# Tuning a nanobody against a DUF2946 protein

The target is a DUF2946 domain-containing protein from Alphaproteobacteria: MLLAVIAVAAAVWFWQPLRAYALTGASYGARVACSCRYVEGRPLGSCRDDFEPGMGLVHLSEDDQARSVTATFPLLSRQTAVFREGEGCVLERWEN

The starting binder is a nanobody (VHH): EVQLVESGGGLVQAGGSLRLSCAASGRTDSIFHMGWFRQAPGKERTFVARISWIGGGTYYADSVKGRFTISRDNAKNTVYLQMNSLKPEDTAIYYCAALLGASPERLLYYWGQGTQVTVSS

Computed backbone of the complex, before any changes:
């Protein structure tokens, strides 16, 4: 009983900061890769070269019709940035 | 706001060298990358090189790899483009650019006024 409670508490404790870091990383990755792909005109694969170390797990995908890039940390987070002329690369789900 | 001021452009013979400078002022602590784009007469502006502000990583367009080197001086908020082995096709207006967090959800390139580089054959 006590060990199970400790294990659940530990999982909750570490999962929350892990998801927070992954969300921050996905937000960063989507915006940087969108800038790379649609402002610099580079192929999406090369856009990983713009990332800080530690982004090796992020998966990038693009939607050329929407001019957007999605950064996904598997099982953790996903963020999409859309290129808008004159506004740059904007996160799709940002409240403002 | 960030202001970008380019300098160092001019006329040079093919095979020669020039060094461009770009000084950034204003909201420089929000910069993610700085770099250079160029626009030849009658053409669209195209990417040349960029340098990451935190890690110093560089990336170059294929047309300039091995000939151009981008570097930075963070103490002066200045980026440099050393252009060697210049060719007539390098003739263009070179624009300094800075990628900034314009708001919490947005990255946007800010542009300088441009400096002319002309390479004669």
């Amino acid at each position: 009983m006590l060990l199970a409670v400790i294990a659940v508490a530990a999982a909750v404790w570490f999962w929350q900061p892990l998801r927070a870091y992954a969300l921050t990383g996905a937000s960063y990755g989507a915006r940087v890769a969108c800038s790379c792909r649609y402002v610099e005109g580079r192929p999406l694969g090369s856009c990983r070269d713009d990332f800080e170390p530690g982004m090796g797990l992020v998966h990038l995908s693009e939607d050329d019709q929407a001019r957007s890039v999605t950064a996904t940390f598997p099982l953790l987070s996903r963020q999409t940035a859309v290129f808008r002329e004159g506004e740059g690369c904007v996160l799709e789900r940002w409240e403002n | 706001e960030v202001q970008l001021v380019e300098s160092g452009g001019g006329l040079v013979q093919a095979g020669g060298s020039l060094r461009l400078s770009c000084a950034a002022s204003g909201r420089t602590d929000s910069i993610f990358h700085m770099g250079w784009f160029r626009q030849a007469p009658g053409k669209e502006r195209t990417f040349v090189a960029r340098i990451s502000w935190i890690g110093g990583g560089t990336y170059y367009a294929d047309s300039v790899k091995g000939r151009f080197t981008i570097s930075r001086d963070n103490a002066k908020n200045t980026v440099y483009l050393q252009m060697n082995s210049l060719k007539p096709e390098d003739t263009a207006i070179y624009y300094c650019a800075a990628l900034l967090g314009a708001s919490p959800e947005r990255l946007l390139y800010y542009w300088g006024q441009g400096t002319q580089v002309t390479v004669s054959s």

The target's site combines a helical surface, including Y28, R31, V32, S35, V39, E40 and D50, with a strand running from E87 to L91. The nanobody's CDR3 loop reaches both parts, while CDR1, CDR2 and framework residues F37 and F47 meet the helical side. Numbering is sequential along each chain and follows no antibody scheme.

Every structure and effect described here comes from computation, not measurement. Each mutant is compared with the parent sequence, meaning the best design up to that point.

## S52T, I54V, L99M and L107I

What do four conservative mutations across CDR2 and CDR3 do?

Result: Predicted binding is much weaker. In the parent, binder S52 and I54 only graze the target, L99 rests on target S35, and L107 nestles against target R31 and V32. The mutant cannot be placed reliably. Isoleucine's branching near the backbone may fit poorly at 107, but no mutation is isolated.

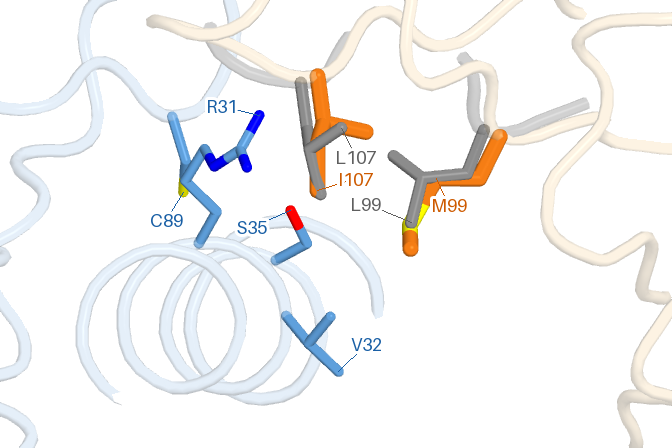
Binder L107I and L99M near target R31, V32, S35 and C89, with old side chains gray, new ones orange and target residues blue. Only one of the repeated predictions is pictured each time, with dashes for its possible hydrogen bonds; the text follows the consensus of the predictions, so the two can differ.

## Y59W

How does a larger aromatic ring fare in CDR2?

Result: The mutation is expected to hurt. Tryptophan keeps tyrosine's contacts with target R42 and S46 and adds a hydrogen bond to target D49, so the contacts do not explain the loss.

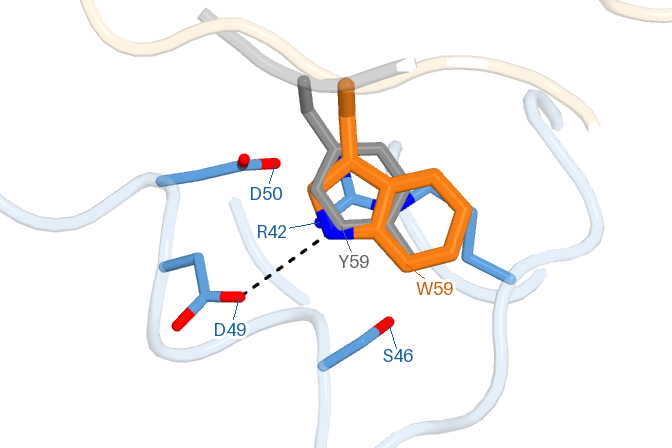
Binder Y59W beside target R42, S46, D49 and D50.

## S52N, I54M, Y59L and L107P

What happens when three CDR2 mutations join a proline in CDR3?

Result: The set is predicted to weaken binding greatly, and it yields no dependable complex. Binder L107 shares a backbone hydrogen bond with target C89. Proline, which lacks an amide hydrogen, could disturb that pairing, although the other mutations may also contribute.

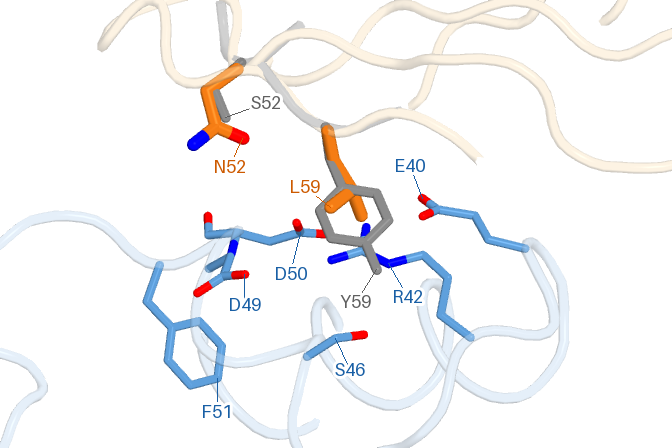
Binder Y59L and S52N, overlaid on the parent's pose, near target R42, S46, D49 and D50.

## E105K

What follows a charge reversal in CDR3?

Result: Predicted binding is about the same, and the parent sequence stays. Lysine loses contact with target W94 but still touches target L91 and keeps the backbone hydrogen bond to it. That bond needs no particular side chain, which may explain the tolerance.

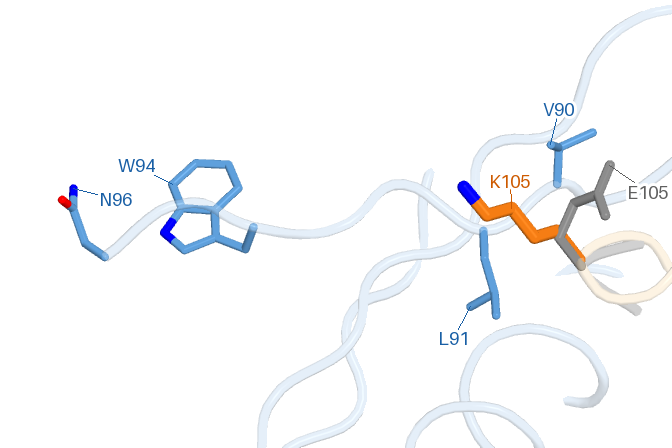
Binder E105K near target V90, L91 and W94.

## I54N, Y59F, L99V and L108I

How do two CDR2 mutations combine with two aliphatic swaps in CDR3?

Result: They are expected to hurt badly. The parent sets Y59 against target R42 and S46, L99 against target S35, and L108 against target E87. With the mutant's placement uncertain, the loss cannot be traced to any one of these.

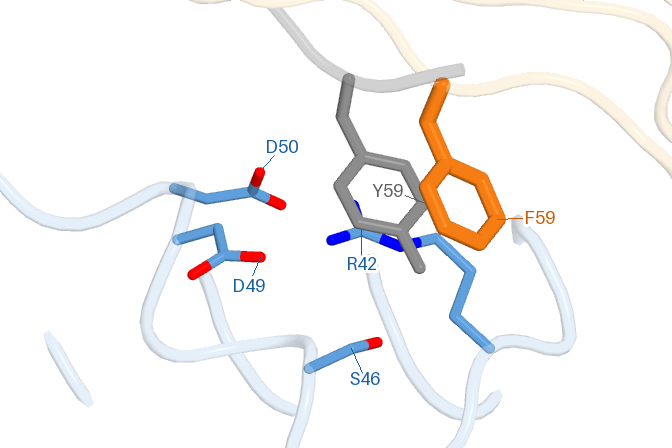
Binder Y59F beside target R42, S46, D49 and D50.

## H33R

What does a long, positive side chain do in CDR1?

Result: Arginine is predicted to weaken binding. Histidine touches target D50, whereas arginine forms salt bridges with target E40 and D50 but also approaches target R42. Repulsion from that like charge may outweigh the new pairings.

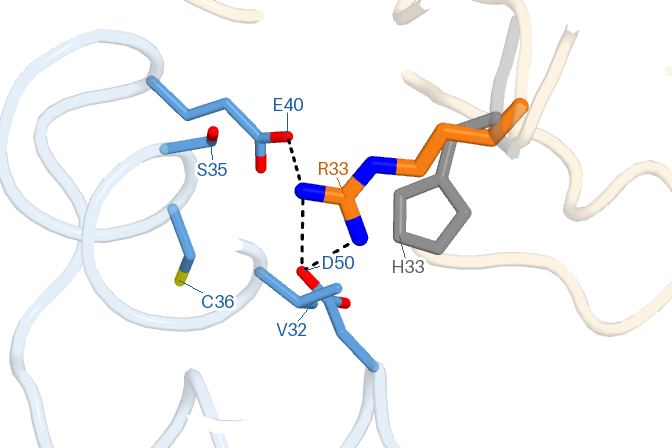
Binder H33R among target S35, E40 and D50.

## E105Y

What if this CDR3 glutamate becomes aromatic?

Result: Predicted binding is essentially unchanged, so the mutation is not kept. Like glutamate, tyrosine lies against target L91 and W94 and bonds to the L91 backbone through its own. The main chain again seems to matter more than the side chain.

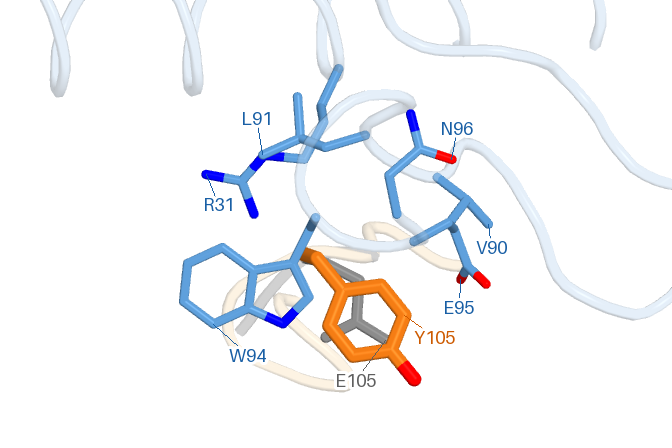
Binder E105Y near target V90, L91 and W94.

## F32T, S52N, Y59H and L107G

How does a mutant altered in all three CDRs perform?

Result: Predicted binding is far weaker, with no trustworthy arrangement of the pair. Threonine removes the binder ring that meets target Y28, and glycine removes the side chain that meets target R31 and V32. Lost packing is a plausible cause, but the four effects cannot be separated.

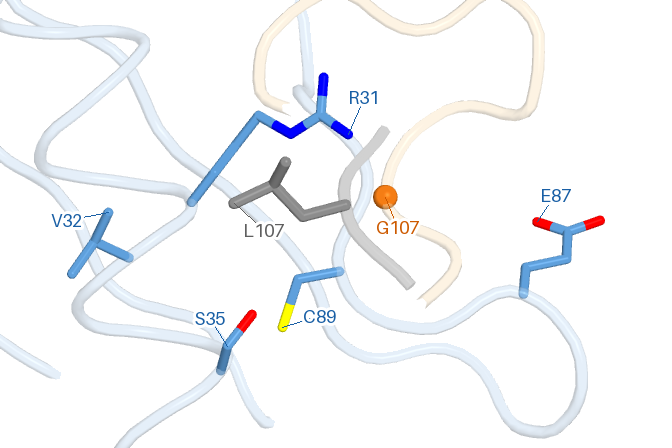
Binder L107G near target R31, V32, S35 and C89.

## Y59E

What comes of replacing this CDR2 tyrosine with an acid?

Result: Predicted binding is weaker. Glutamate leaves target R42 and S46 and sits against the negative target D50, while binder R50 loses its hydrogen bond to the target D49 backbone. Repulsion and lost packing probably both count.

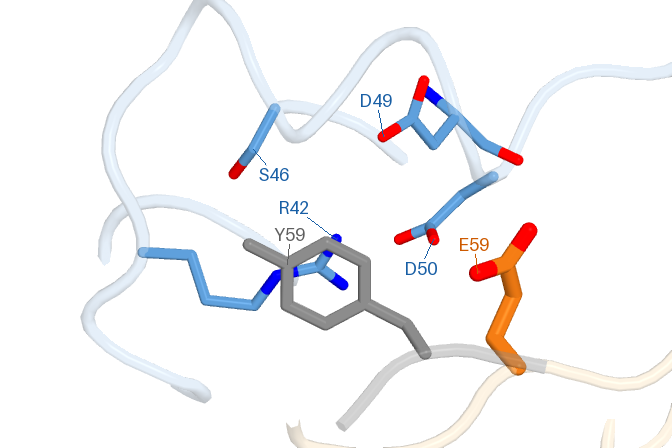
Binder Y59E beside target R42, S46, D49 and D50.

## F32L, I54R, L99N and E105S

What do a smaller CDR1 residue and three polar replacements elsewhere do?

Result: This combination is expected to hurt. Binder N99 gains a hydrogen bond to target S35, and R54 only brushes target E52, as isoleucine does. However, binder L32 loses target Y28, and S105 keeps only its backbone bond. Binder H33 and F37 also lose contact with target D50 and V39, respectively. One new hydrogen bond apparently cannot repay so much lost packing.

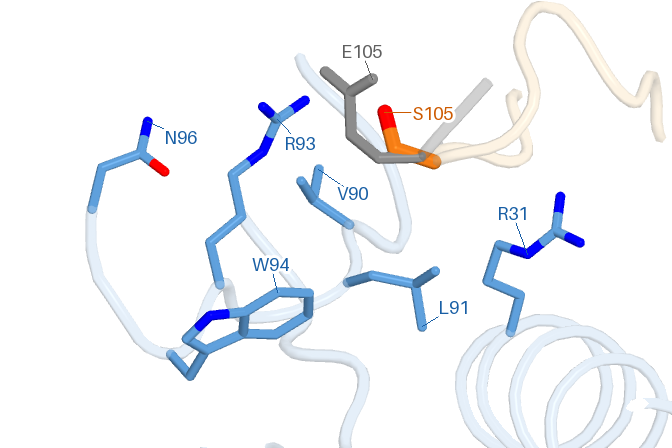
Binder E105S near target V90, L91 and W94.

## L107W

What happens when this CDR3 leucine grows into tryptophan?

Result: The mutation is predicted to weaken binding severely. Leucine fits against target R31 and V32 while its backbone pairs with target C89, but the mutant finds no convincing fit. The space is probably too tight for a double ring.

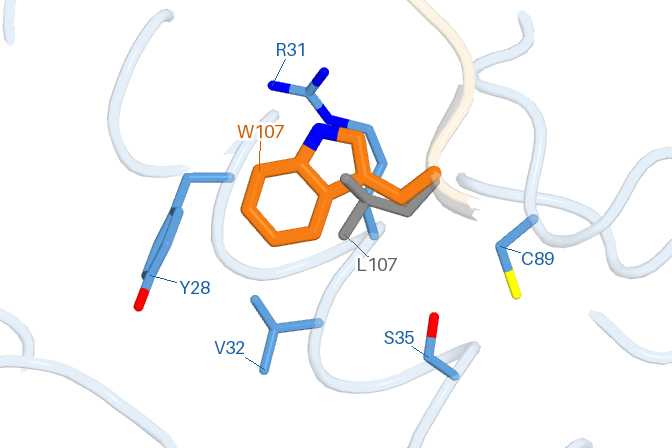
Binder L107W among target Y28, R31, V32 and C89.

## Y109F

What is the effect of removing a hydroxyl from CDR3?

Result: Predicted binding is much weaker, and the complex becomes uncertain. Binder Y109 leans on target V39 and E40 and hydrogen-bonds to E40. Because phenylalanine keeps the ring, that hydrogen bond is the likely missing piece.

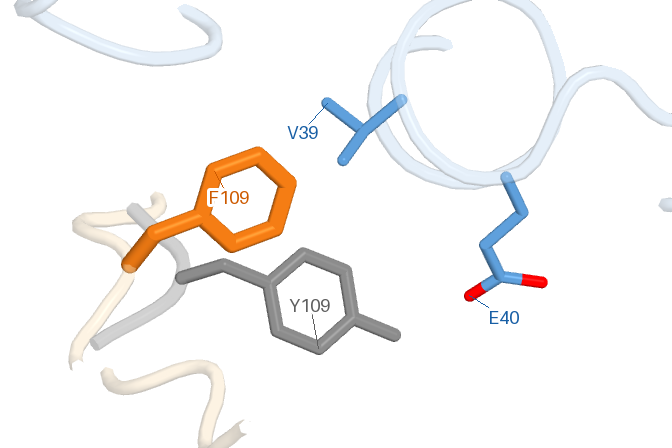
Binder Y109F, overlaid on the parent's pose, beside target V39 and E40.

## S52L

How does leucine fare in place of a small CDR2 serine?

Result: Predicted binding is stronger, and S52L enters the parent sequence. Serine scarcely reaches target D50, whereas leucine sits against it as binder H33 and R50 give up their packing there. H33 now hydrogen-bonds to target E40, and binder F32 reaches target V32. The benefit may come partly from this rearrangement of neighbours.

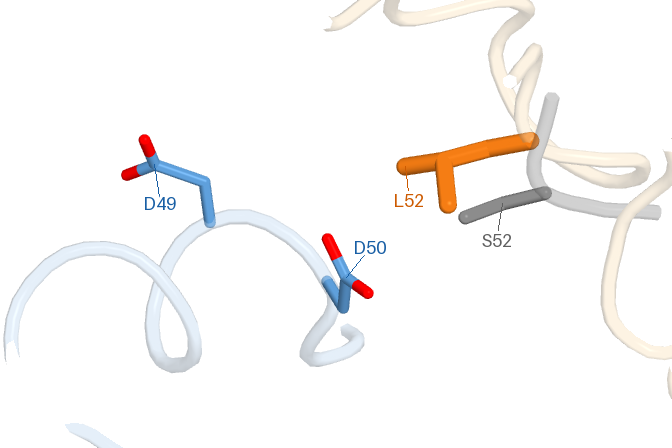
Binder S52L beside target D49 and D50.

## G101E

What if a CDR3 glycine gains an acidic side chain?

Result: The mutation is expected to help and is carried forward. Glycine makes no lasting contact, while glutamate forms a salt bridge with target R31. Binder R106 also gains a hydrogen bond to the target E87 backbone. The gain plausibly comes from putting an idle position to work.

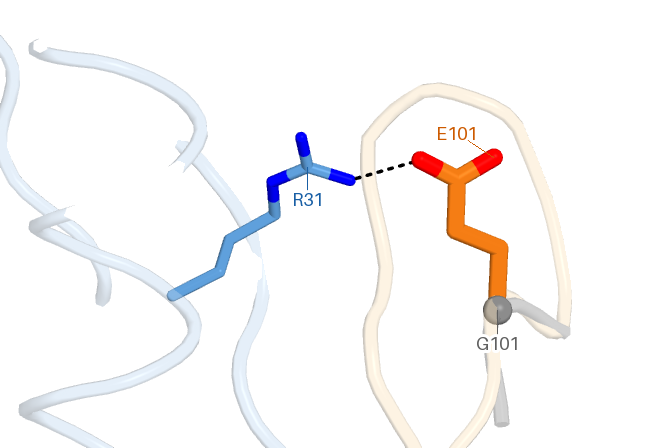
Binder G101E beside target R31.

## R50S, Y59R, L99S and Y109F

What follows when CDR2 loses one arginine and gains another, alongside two CDR3 mutations?

Result: Predicted binding is far weaker, and no reliable complex emerges. The mutations remove the side chain of binder R50, which pairs with target D50, and the Y109 hydroxyl that meets target E40. Y109F alone is very damaging in an earlier parent, so it may suffice here.

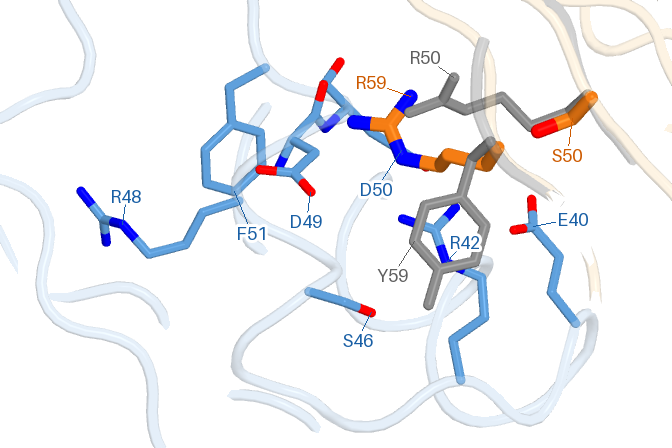
Binder Y59R and R50S, overlaid on the parent's pose, near target R42, S46, D49 and D50.

## E101W, A102I, E105Y and R106Q

What happens when CDR3 sheds three charges and gains bulk?

Result: The set is predicted to strengthen binding, and all four mutations join the parent sequence. Binder W101 trades the salt bridge for broad contact with target Y28, R31 and V32. Binder Y105 adds contact with target W94, Q106 preserves arginine's contacts with target E87 and V90, and I102 has no consistent partner. Elsewhere, binder W111 reaches target V39, while L52 loses its contact with target D50. The W101 ring is a plausible source of the gain, especially as E105Y alone is neutral in an earlier parent, but no mutant isolates it.

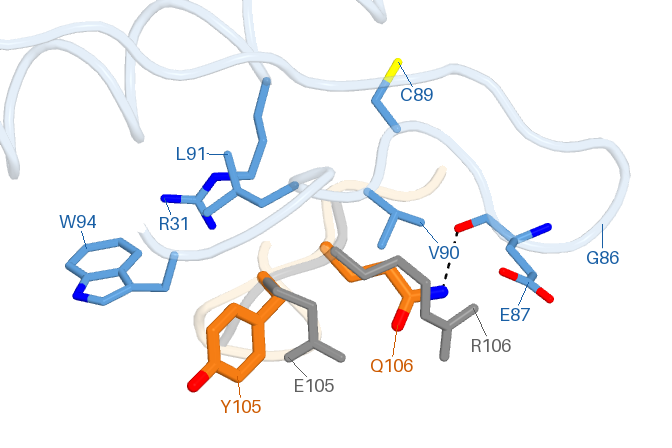
Binder E105Y and R106Q near target E87, V90, L91 and W94.

## L99R

How does arginine fare near the start of CDR3?

Result: It is expected to hurt greatly, so leucine stays. Arginine keeps the contact with target S35 and adds a hydrogen bond to the target V32 backbone. These contacts do not explain the loss, though burying a bulky charge may be costly.

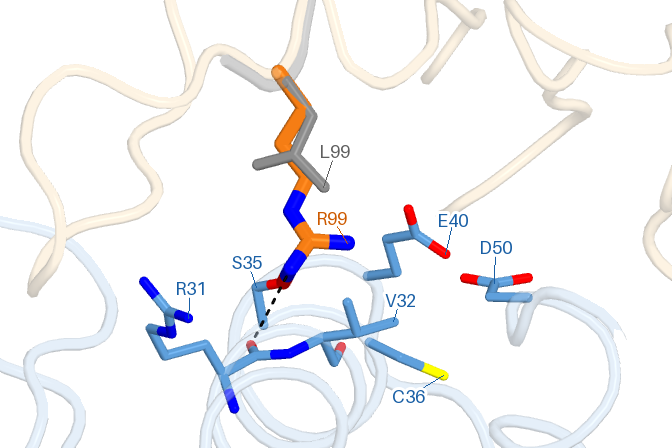
Binder L99R among target R31, V32, S35 and E40.

## The resulting design

The best design carries S52L, G101W, A102I, E105Y and R106Q relative to the start: EVQLVESGGGLVQAGGSLRLSCAASGRTDSIFHMGWFRQAPGKERTFVARILWIGGGTYYADSVKGRFTISRDNAKNTVYLQMNSLKPEDTAIYYCAALLWISPYQLLYYWGQGTQVTVSS

Its predicted binding is much stronger than the starting nanobody's, and its interface is modelled with confidence.

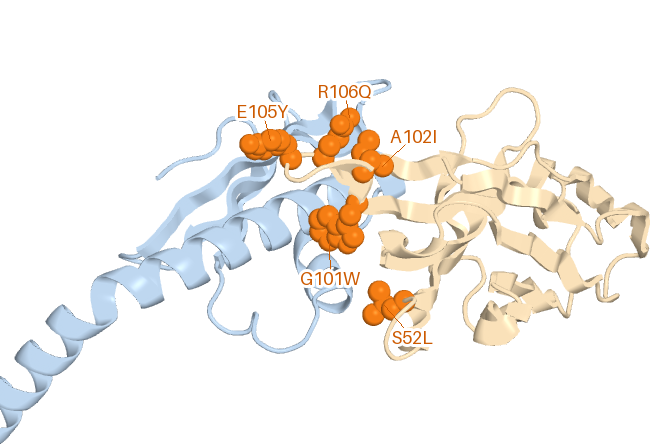
The whole complex, with the target pale blue, the binder pale orange and side chains that differ from the start as orange spheres.

## What this target wants from a binder

The predictions favor a CDR3 that pairs with the target's strand and covers the nearby helical surface. Single mutants point most clearly to binder L107 against target R31 and V32, Y109 with its hydroxyl at target E40, and L99 against target S35. Binder position 105 bonds to target L91 through its backbone and accepts glutamate, lysine or tyrosine. Position 101 benefits from reaching target R31, with glutamate or, in the best combination, tryptophan.

Outside CDR3, the favored design keeps binder F32 on target Y28, H33 near target E40, R50 paired with target D50, and Y59 on target R42 and S46, with leucine at binder position 52.

The predictions argue against arginine at binder positions 33 and 99, tryptophan at 107, phenylalanine at 109, and tryptophan or glutamate at 59. On this surface of mixed charges, an extra hydrogen bond or salt bridge does not by itself mean stronger predicted binding.